# A nanobody interface with ribosomal protein eL31

The target is large ribosomal subunit protein eL31: MAPKKGEKKKGRSAINEVVTREYTINIHKRIHGISFKRRAPRALKEIRKFAVKEMGTPDVRIDTRLNKAVWAKGVRNVPYRMRVRLSRKRNEDEDSPNKLYTLVTYVPVTTYKGLQTVNVDEN

The starting nanobody, numbered sequentially along its chain, is: EVQLVESGGGLVQPGGSLTLSCAASGFSVSDYFLAWYRQAPGKKRELVAFILDDGRTLYMDSVKGRFTISRDNAKNSVYLQMNSLRAEDTAVYYCAAFSDYSNRPSWGQGTLVTVSS

A model of the two together, with the target as the first chain:
């Protein structure tokens, strides 16, 4: 039986661990009421906020492919939902002084039916 | 243009207290994720505490119970109250703001805290 961890206890036990989870984000609900002219930038902002809350680190980095997927049909036509992978990683980069960060990557899917939040062994 | 200016560092004896301040301009602190990091000589900066836009906080284990991060929206500032200071808390302390427009945080210039007899 696995040790009791992964419980969302204000992020304490999770902040020191490298972890990867896949999520389906409802973009439409998160940008409701936003001007059509500002939807793509706001969608990226909401994805960052989601990642901070789920992974417990303020240092969130959006992968280029995710950025392109949000902007694919212009500023107004953002996807209703997106499948994303959130990976909390140790920082080895000299130019980034932080010990931990979260990388958000795009997971292309043909359907969202049946998709759940799952832990992923990415290493 | 985002700017962060830390202040309040200095020399303090073990067991003492110090309040760090970070004045922000170019953005509203109520809309950003704000953090204090610290960097001891020869080490990478490490997260000390952060505060979300909804007020939730997180602390590194070694400072939990001793340090408190807070935000004052009226003064557009973030603070770090440091109590029961120890020699290992000696570091340059940095305020950081995490923007929705960049993959890199905005940093202040840092304020030195020295805990020494």

All structures and outcomes here are computed predictions, plausible but not confirmed by measurement.

## The binder's loops and the target's basic residues

What does D100R, in the binder's CDR3, do to the starting design? It is predicted to impair binding. D100 lies against target K45, and with arginine there the nanobody has no reliable placement on the target. Repulsion between two positive side chains is a likely cause. The start remains the working design.

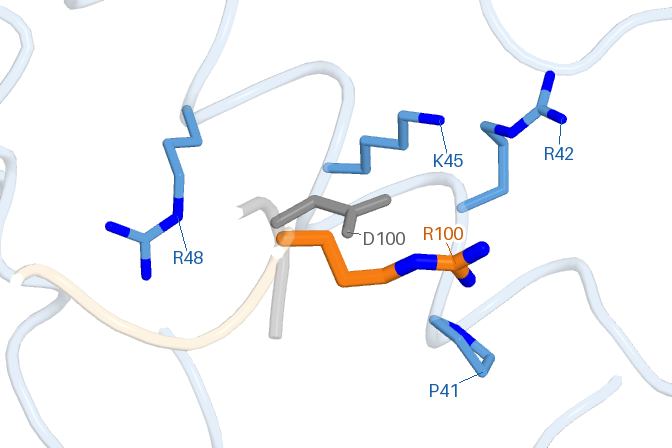
D100R beside target P41, R42, K45 and R48, with the old side chain in gray, the new one in orange and target residues in blue. The close-ups each come from a single predicted structure, whose polar contacts are dashed; only those that persist from model to model count as bonds in the text.

How about one edit in each loop, Y32N, L52E and N103D? This design ranks lower. Beforehand, binder Y32 has no steady partner, L52 rests on target V52, and N103 lies against target R61 while hydrogen bonding to the backbone of target I62. Afterward the binding arrangement is uncertain, and the three effects cannot be separated.

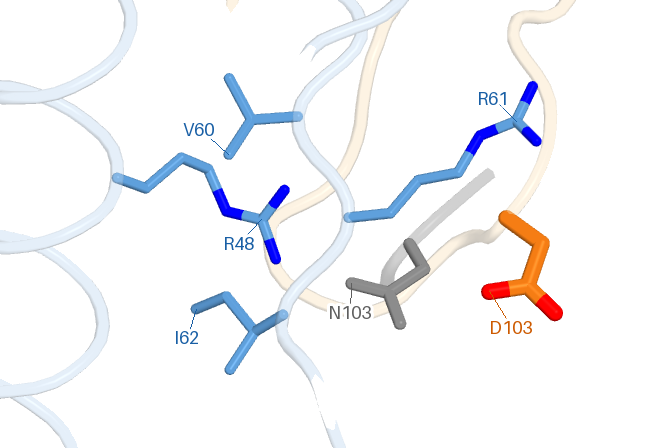
N103D, one of the three edits, with target R48, V60, R61 and I62.

And N103D alone? It too is predicted to be damaging, and leaves no dependable picture of the complex. An acid beside target R61 might look attractive, but asparagine's amide can donate a hydrogen bond and aspartate's carboxylate cannot. Losing the link to the backbone of target I62 may outweigh any charge attraction.

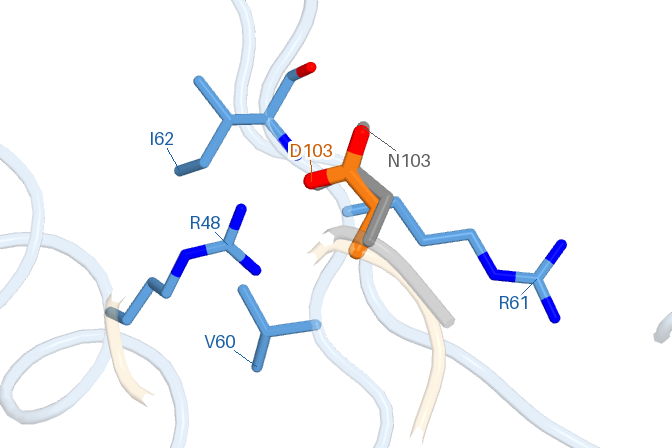
N103D laid onto the earlier design's pose, near target R48, V60, R61 and I62.

What follows from D53L in CDR2? The design ranks lower. Binder D53 forms a salt bridge with K49 on the target helix, while the leucine variant finds no convincing position. Leucine is similar in size but uncharged, which suggests that the charge is what counts here.

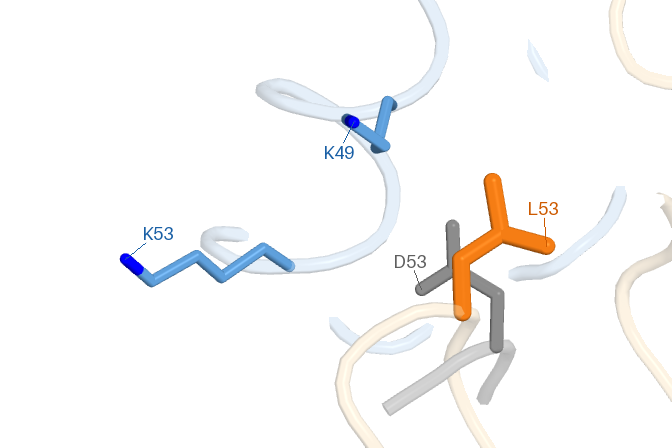
D53L with target K49 and K53.

Where does the combination F33Y, R56D and P105S land? It is predicted to impair binding. In the working design, binder F33 covers target K49 and V52, binder R56 sits near the similarly charged target K53, and binder P105 grazes target N98. The new complex is too uncertain to show which change matters.

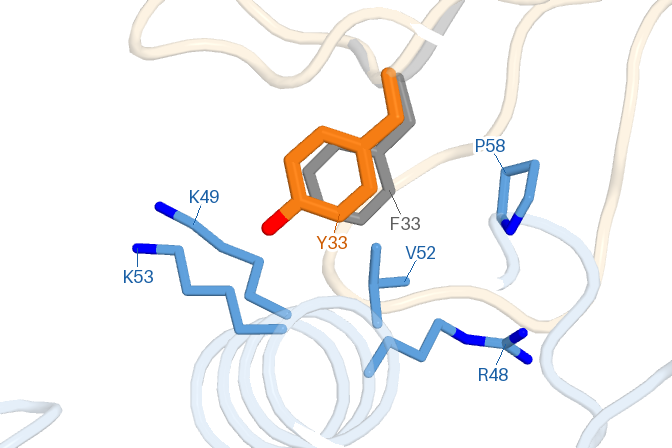
F33Y laid onto the earlier design's pose, among target R48, K49, V52, K53 and P58.

What about L34M, S102D and N103D together? They rank lower, again without a trustworthy placement. Binder L34 has no consistent target contact to lose, and S102 only brushes target R48. N103D, which removes the amide beside target R61 and I62, could be enough to explain the result, given its effect alone.

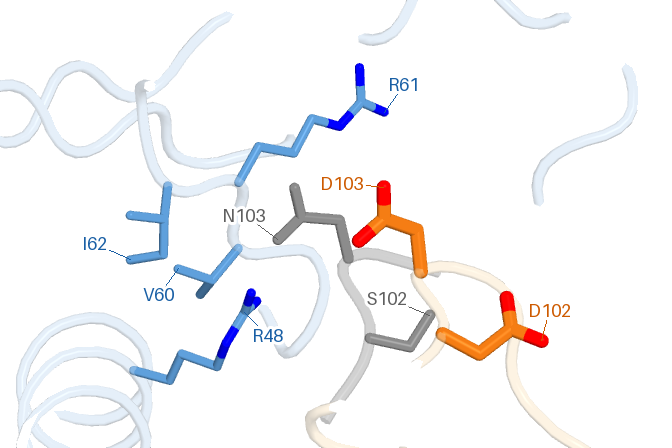
N103D and S102D with target R48, V60, R61 and I62.

## CDR1 and CDR2 along the target helix

What happens when R56D is the only edit to the start? It is predicted to improve binding greatly. Arginine holds a positive charge close to target K53, whereas aspartate settles against that lysine and forms a salt bridge. Turning repulsion into attraction probably explains the gain. The backbones of binder D100 and N103 also pick up hydrogen bonds to target R48 and R61, respectively.

The same edit was part of a lower-ranking trio, so a group's result need not describe each member. R56D enters the working design.

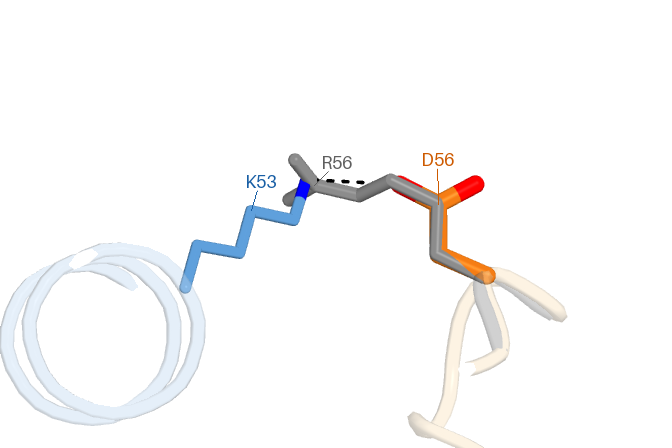
R56D beside target K53, with the old binder laid onto the new pose.

With D56 in place, how does F33Y fare? It ranks lower, and phenylalanine stays. Binder F33 now touches target K45, R48, K49 and V52, and tyrosine keeps all but K45. Binder D31 and D53 also lose their contacts with that lysine, and the backbone bond from binder N103 to target R61 disappears. The added hydroxyl may shift how the ring sits, at a cost that new contacts elsewhere do not repay.

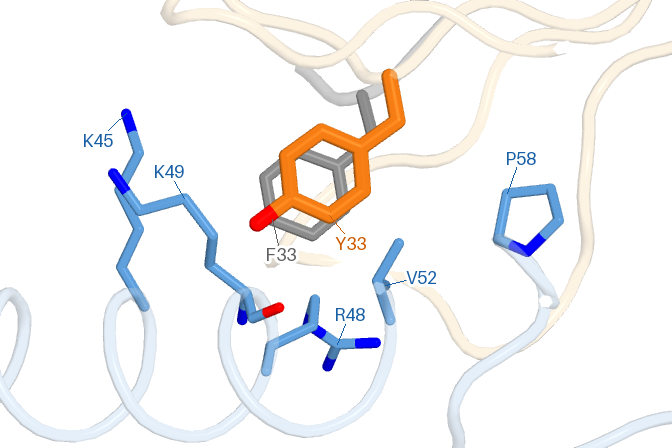
F33Y among target K45, R48, K49, V52 and P58.

What does L58R do, farther along CDR2? This edit is predicted to be advantageous. Leucine makes no lasting contact with the target, but the longer arginine hydrogen bonds to the backbone of target K53. That appears to outweigh losing binder Y37's contact with target P58 and binder D100's backbone bond to target R48. A positive side chain can apparently suit a basic surface if it finds a backbone partner. The working design now carries R56D and L58R.

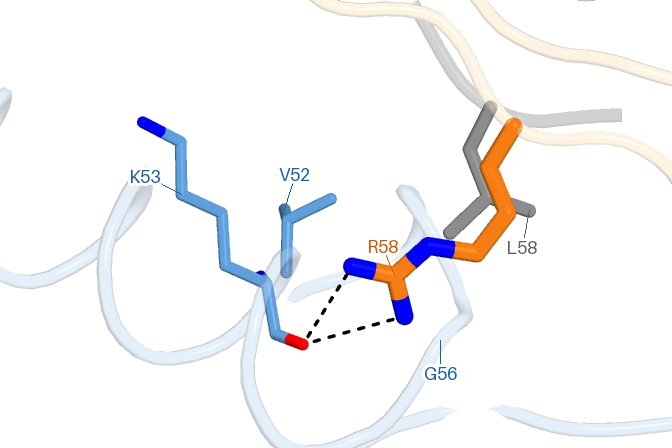
L58R with target V52, K53 and G56.

How does F33Y behave on this background? It is again predicted to be damaging. Of phenylalanine's contacts with target K45, R48, K49 and V52, tyrosine retains only V52. Binder D31 loses its backbone bond to target K45, and binder L52 comes away from target K49. Thinner coverage of the helix is the likely cost.

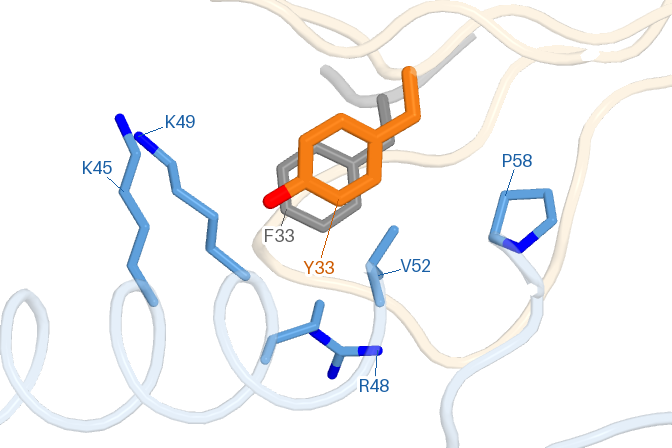
F33Y in the binder carrying R58, with target K45, R48, K49, V52 and P58.

What if CDR2 takes another acid, through L52D? The design ranks lower. Binder L52 nestles against target K49, V52 and K53, while aspartate scarcely reaches K49. The salt bridge from binder D54 to target K53 goes as well. Lysines have long hydrocarbon stems, and together with valine these probably form a patch better suited to leucine than to a short, charged group.

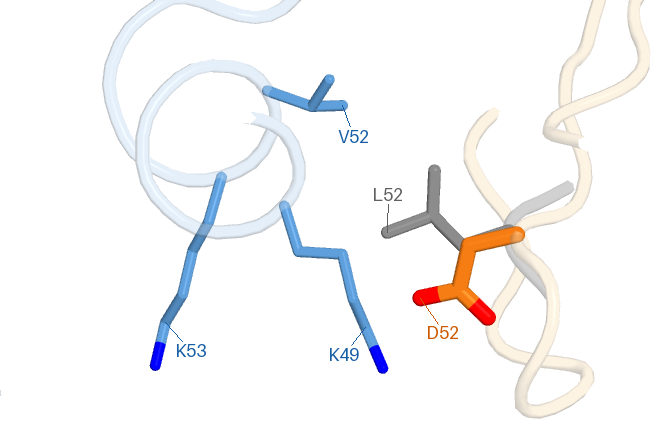
L52D with target K49, V52 and K53.

## CDR3 and CDR1 around target K45 and P58

Back in CDR3, what is the effect of D100V? It is predicted to be tolerated, ranking about level with the working design, and is not adopted. Aspartate at this stage forms a salt bridge with target K45. Valine gives that up but lies against target K45 and R48, with a hydrogen bond from its backbone to R48. Binder D31's backbone bond to target K45 is lost. The gains and losses seem to cancel, so this position apparently does not require an acid.

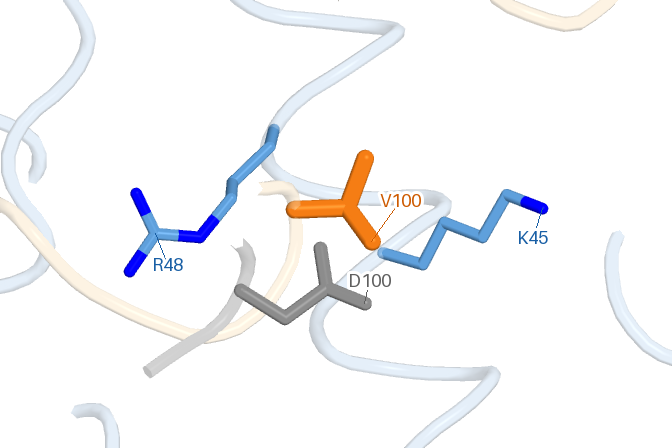
D100V with target K45 and R48.

How does F98I, an exchange of one hydrophobic residue for another, turn out? It ranks far lower. Binder F98 spans P58 and D59 in a target loop, but isoleucine reaches only P58. Binder Y37 gains a contact with that proline without making up the difference. The broad, flat ring probably supplies a fit that a smaller, branched side chain cannot.

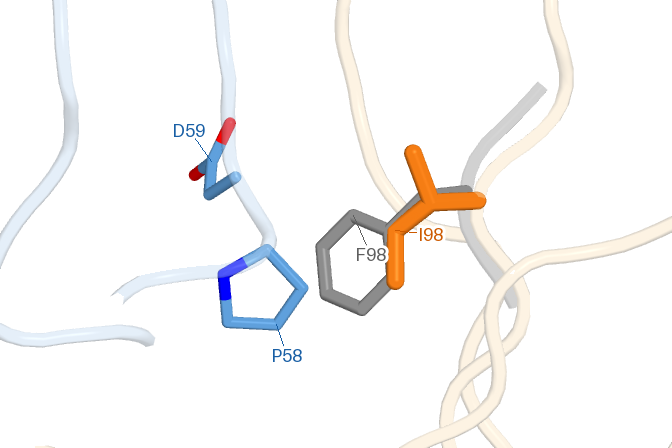
F98I with target P58 and D59.

What comes of A35I, next to the same proline? It is predicted to impair binding. Binder A35 only skims target P58, and isoleucine makes fuller contact. The framework contacts change too: binder R45 loses its backbone-to-backbone hydrogen bond with target P97, and binder K44 leaves target S96 and K99 for E94. Although binder Y37 gains contacts with target P97 and N98, the extra bulk may push the framework into a poorer fit.

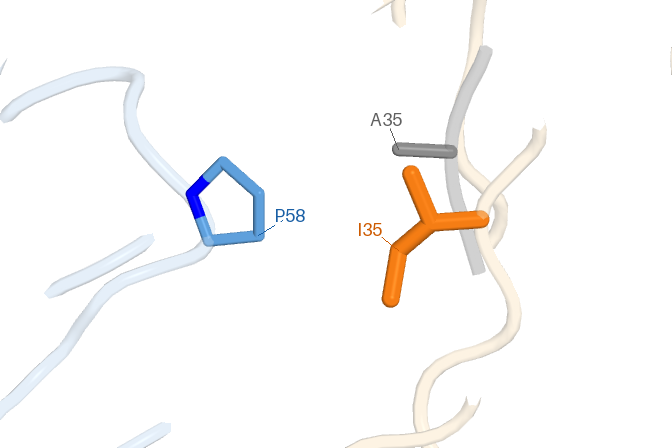
A35I beside target P58.

And Y32D in CDR1? The ranking is essentially unchanged, so the working design keeps tyrosine. Either side chain makes only glancing contact with target K45, which fits a peripheral role. Elsewhere, target R48 trades a hydrogen bond with binder N103 for bonds with the backbones of binder F98 and S99.

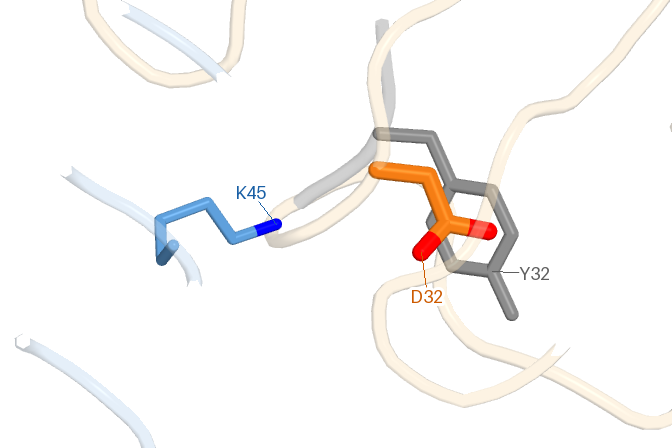
Y32D beside target K45.

What do R58L, N103D and P105D do together? They are predicted to be severely damaging, and the nanobody can no longer be placed with confidence. In the working design, binder R58 bonds to the backbone of target K53, binder N103 engages target R48 and R61, and binder P105 lightly touches target D59. The first edit undoes an earlier gain, the second ranked lower alone, and the third may set one acid against another. Their shares of the loss are unknown.

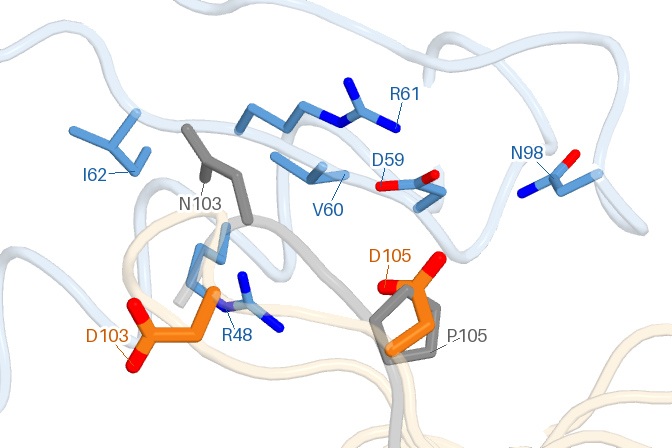
N103D and P105D with target R48, D59, V60, R61, I62 and N98.

What about F33Y, D100V and P105S together? This design ranks higher, and all three edits are kept. Binder Y33 gives up phenylalanine's contact with target K45, but lies against target R48, V52 and P58 and hydrogen bonds to the backbone of target K49. Binder V100 stays against target K45 without the salt bridge, and its backbone bonds to target R48. Binder S105 loses proline's faint contact with target D59.

Nearby, binder Y101 now meets target K45 and the backbone of binder S102 bonds to target R48, while binder D31 and K44 lose contacts. Alone, F33Y ranked lower and D100V made little difference, and P105S was never tried singly. Perhaps an altered CDR3 lets tyrosine sit where its hydroxyl is useful, but the credit belongs to the combination.

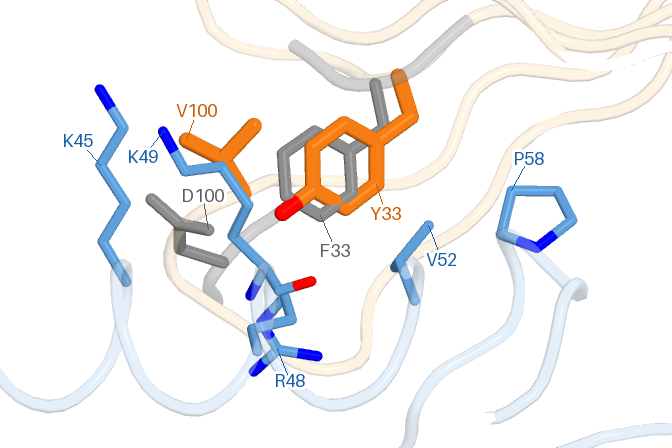
F33Y and D100V with target K45, R48, K49, V52 and P58.

## The whole interface

The best design overall carries F33Y, R56D, L58R, D100V and P105S. It ranks far higher than the start, and its interface is predicted with confidence.

Its sequence is: EVQLVESGGGLVQPGGSLTLSCAASGFSVSDYYLAWYRQAPGKKRELVAFILDDGDTRYMDSVKGRFTISRDNAKNSVYLQMNSLRAEDTAVYYCAAFSVYSNRSSWGQGTLVTVSS

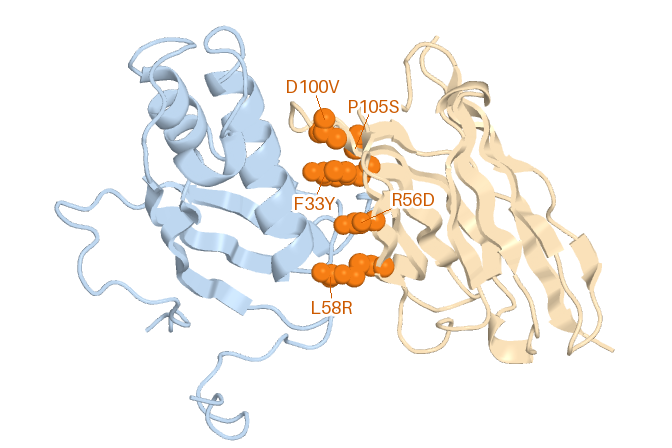
The final complex, with the target in pale blue, the binder in pale orange and side chains that differ from the start as orange spheres.

So what does this target want from a binder? Along its helix, the predictions favor acids that can reach the lysines: binder D53, D54 and D56 end up paired with target K45, K49 and K53, respectively. Beside them, the preference is for hydrophobic leucine at binder position 52 and for arginine at 58, which reaches the target backbone. An aromatic ring at binder position 33 covers target V52, with tyrosine favored over phenylalanine only in the design that also has V100, S105, D56 and R58.

Beyond the helix, the predictions favor the ring of binder F98 over target P58 and D59, with binder L47 and F50 also surrounding the proline. They favor the amide of binder N103 against the target strand at R61 and I62. Framework residues Y37, R45 and W107 complete the modelled interface at target P97 and N98.

The predictions argue against arginine at binder positions 56 and 100, aspartate at 52 or 103, leucine in place of the acid at 53, added bulk at 35, and loss of the ring at 98. Even on this positively charged surface, an acid is expected to help where it meets a lysine without displacing a hydrophobic contact or a hydrogen bond donor.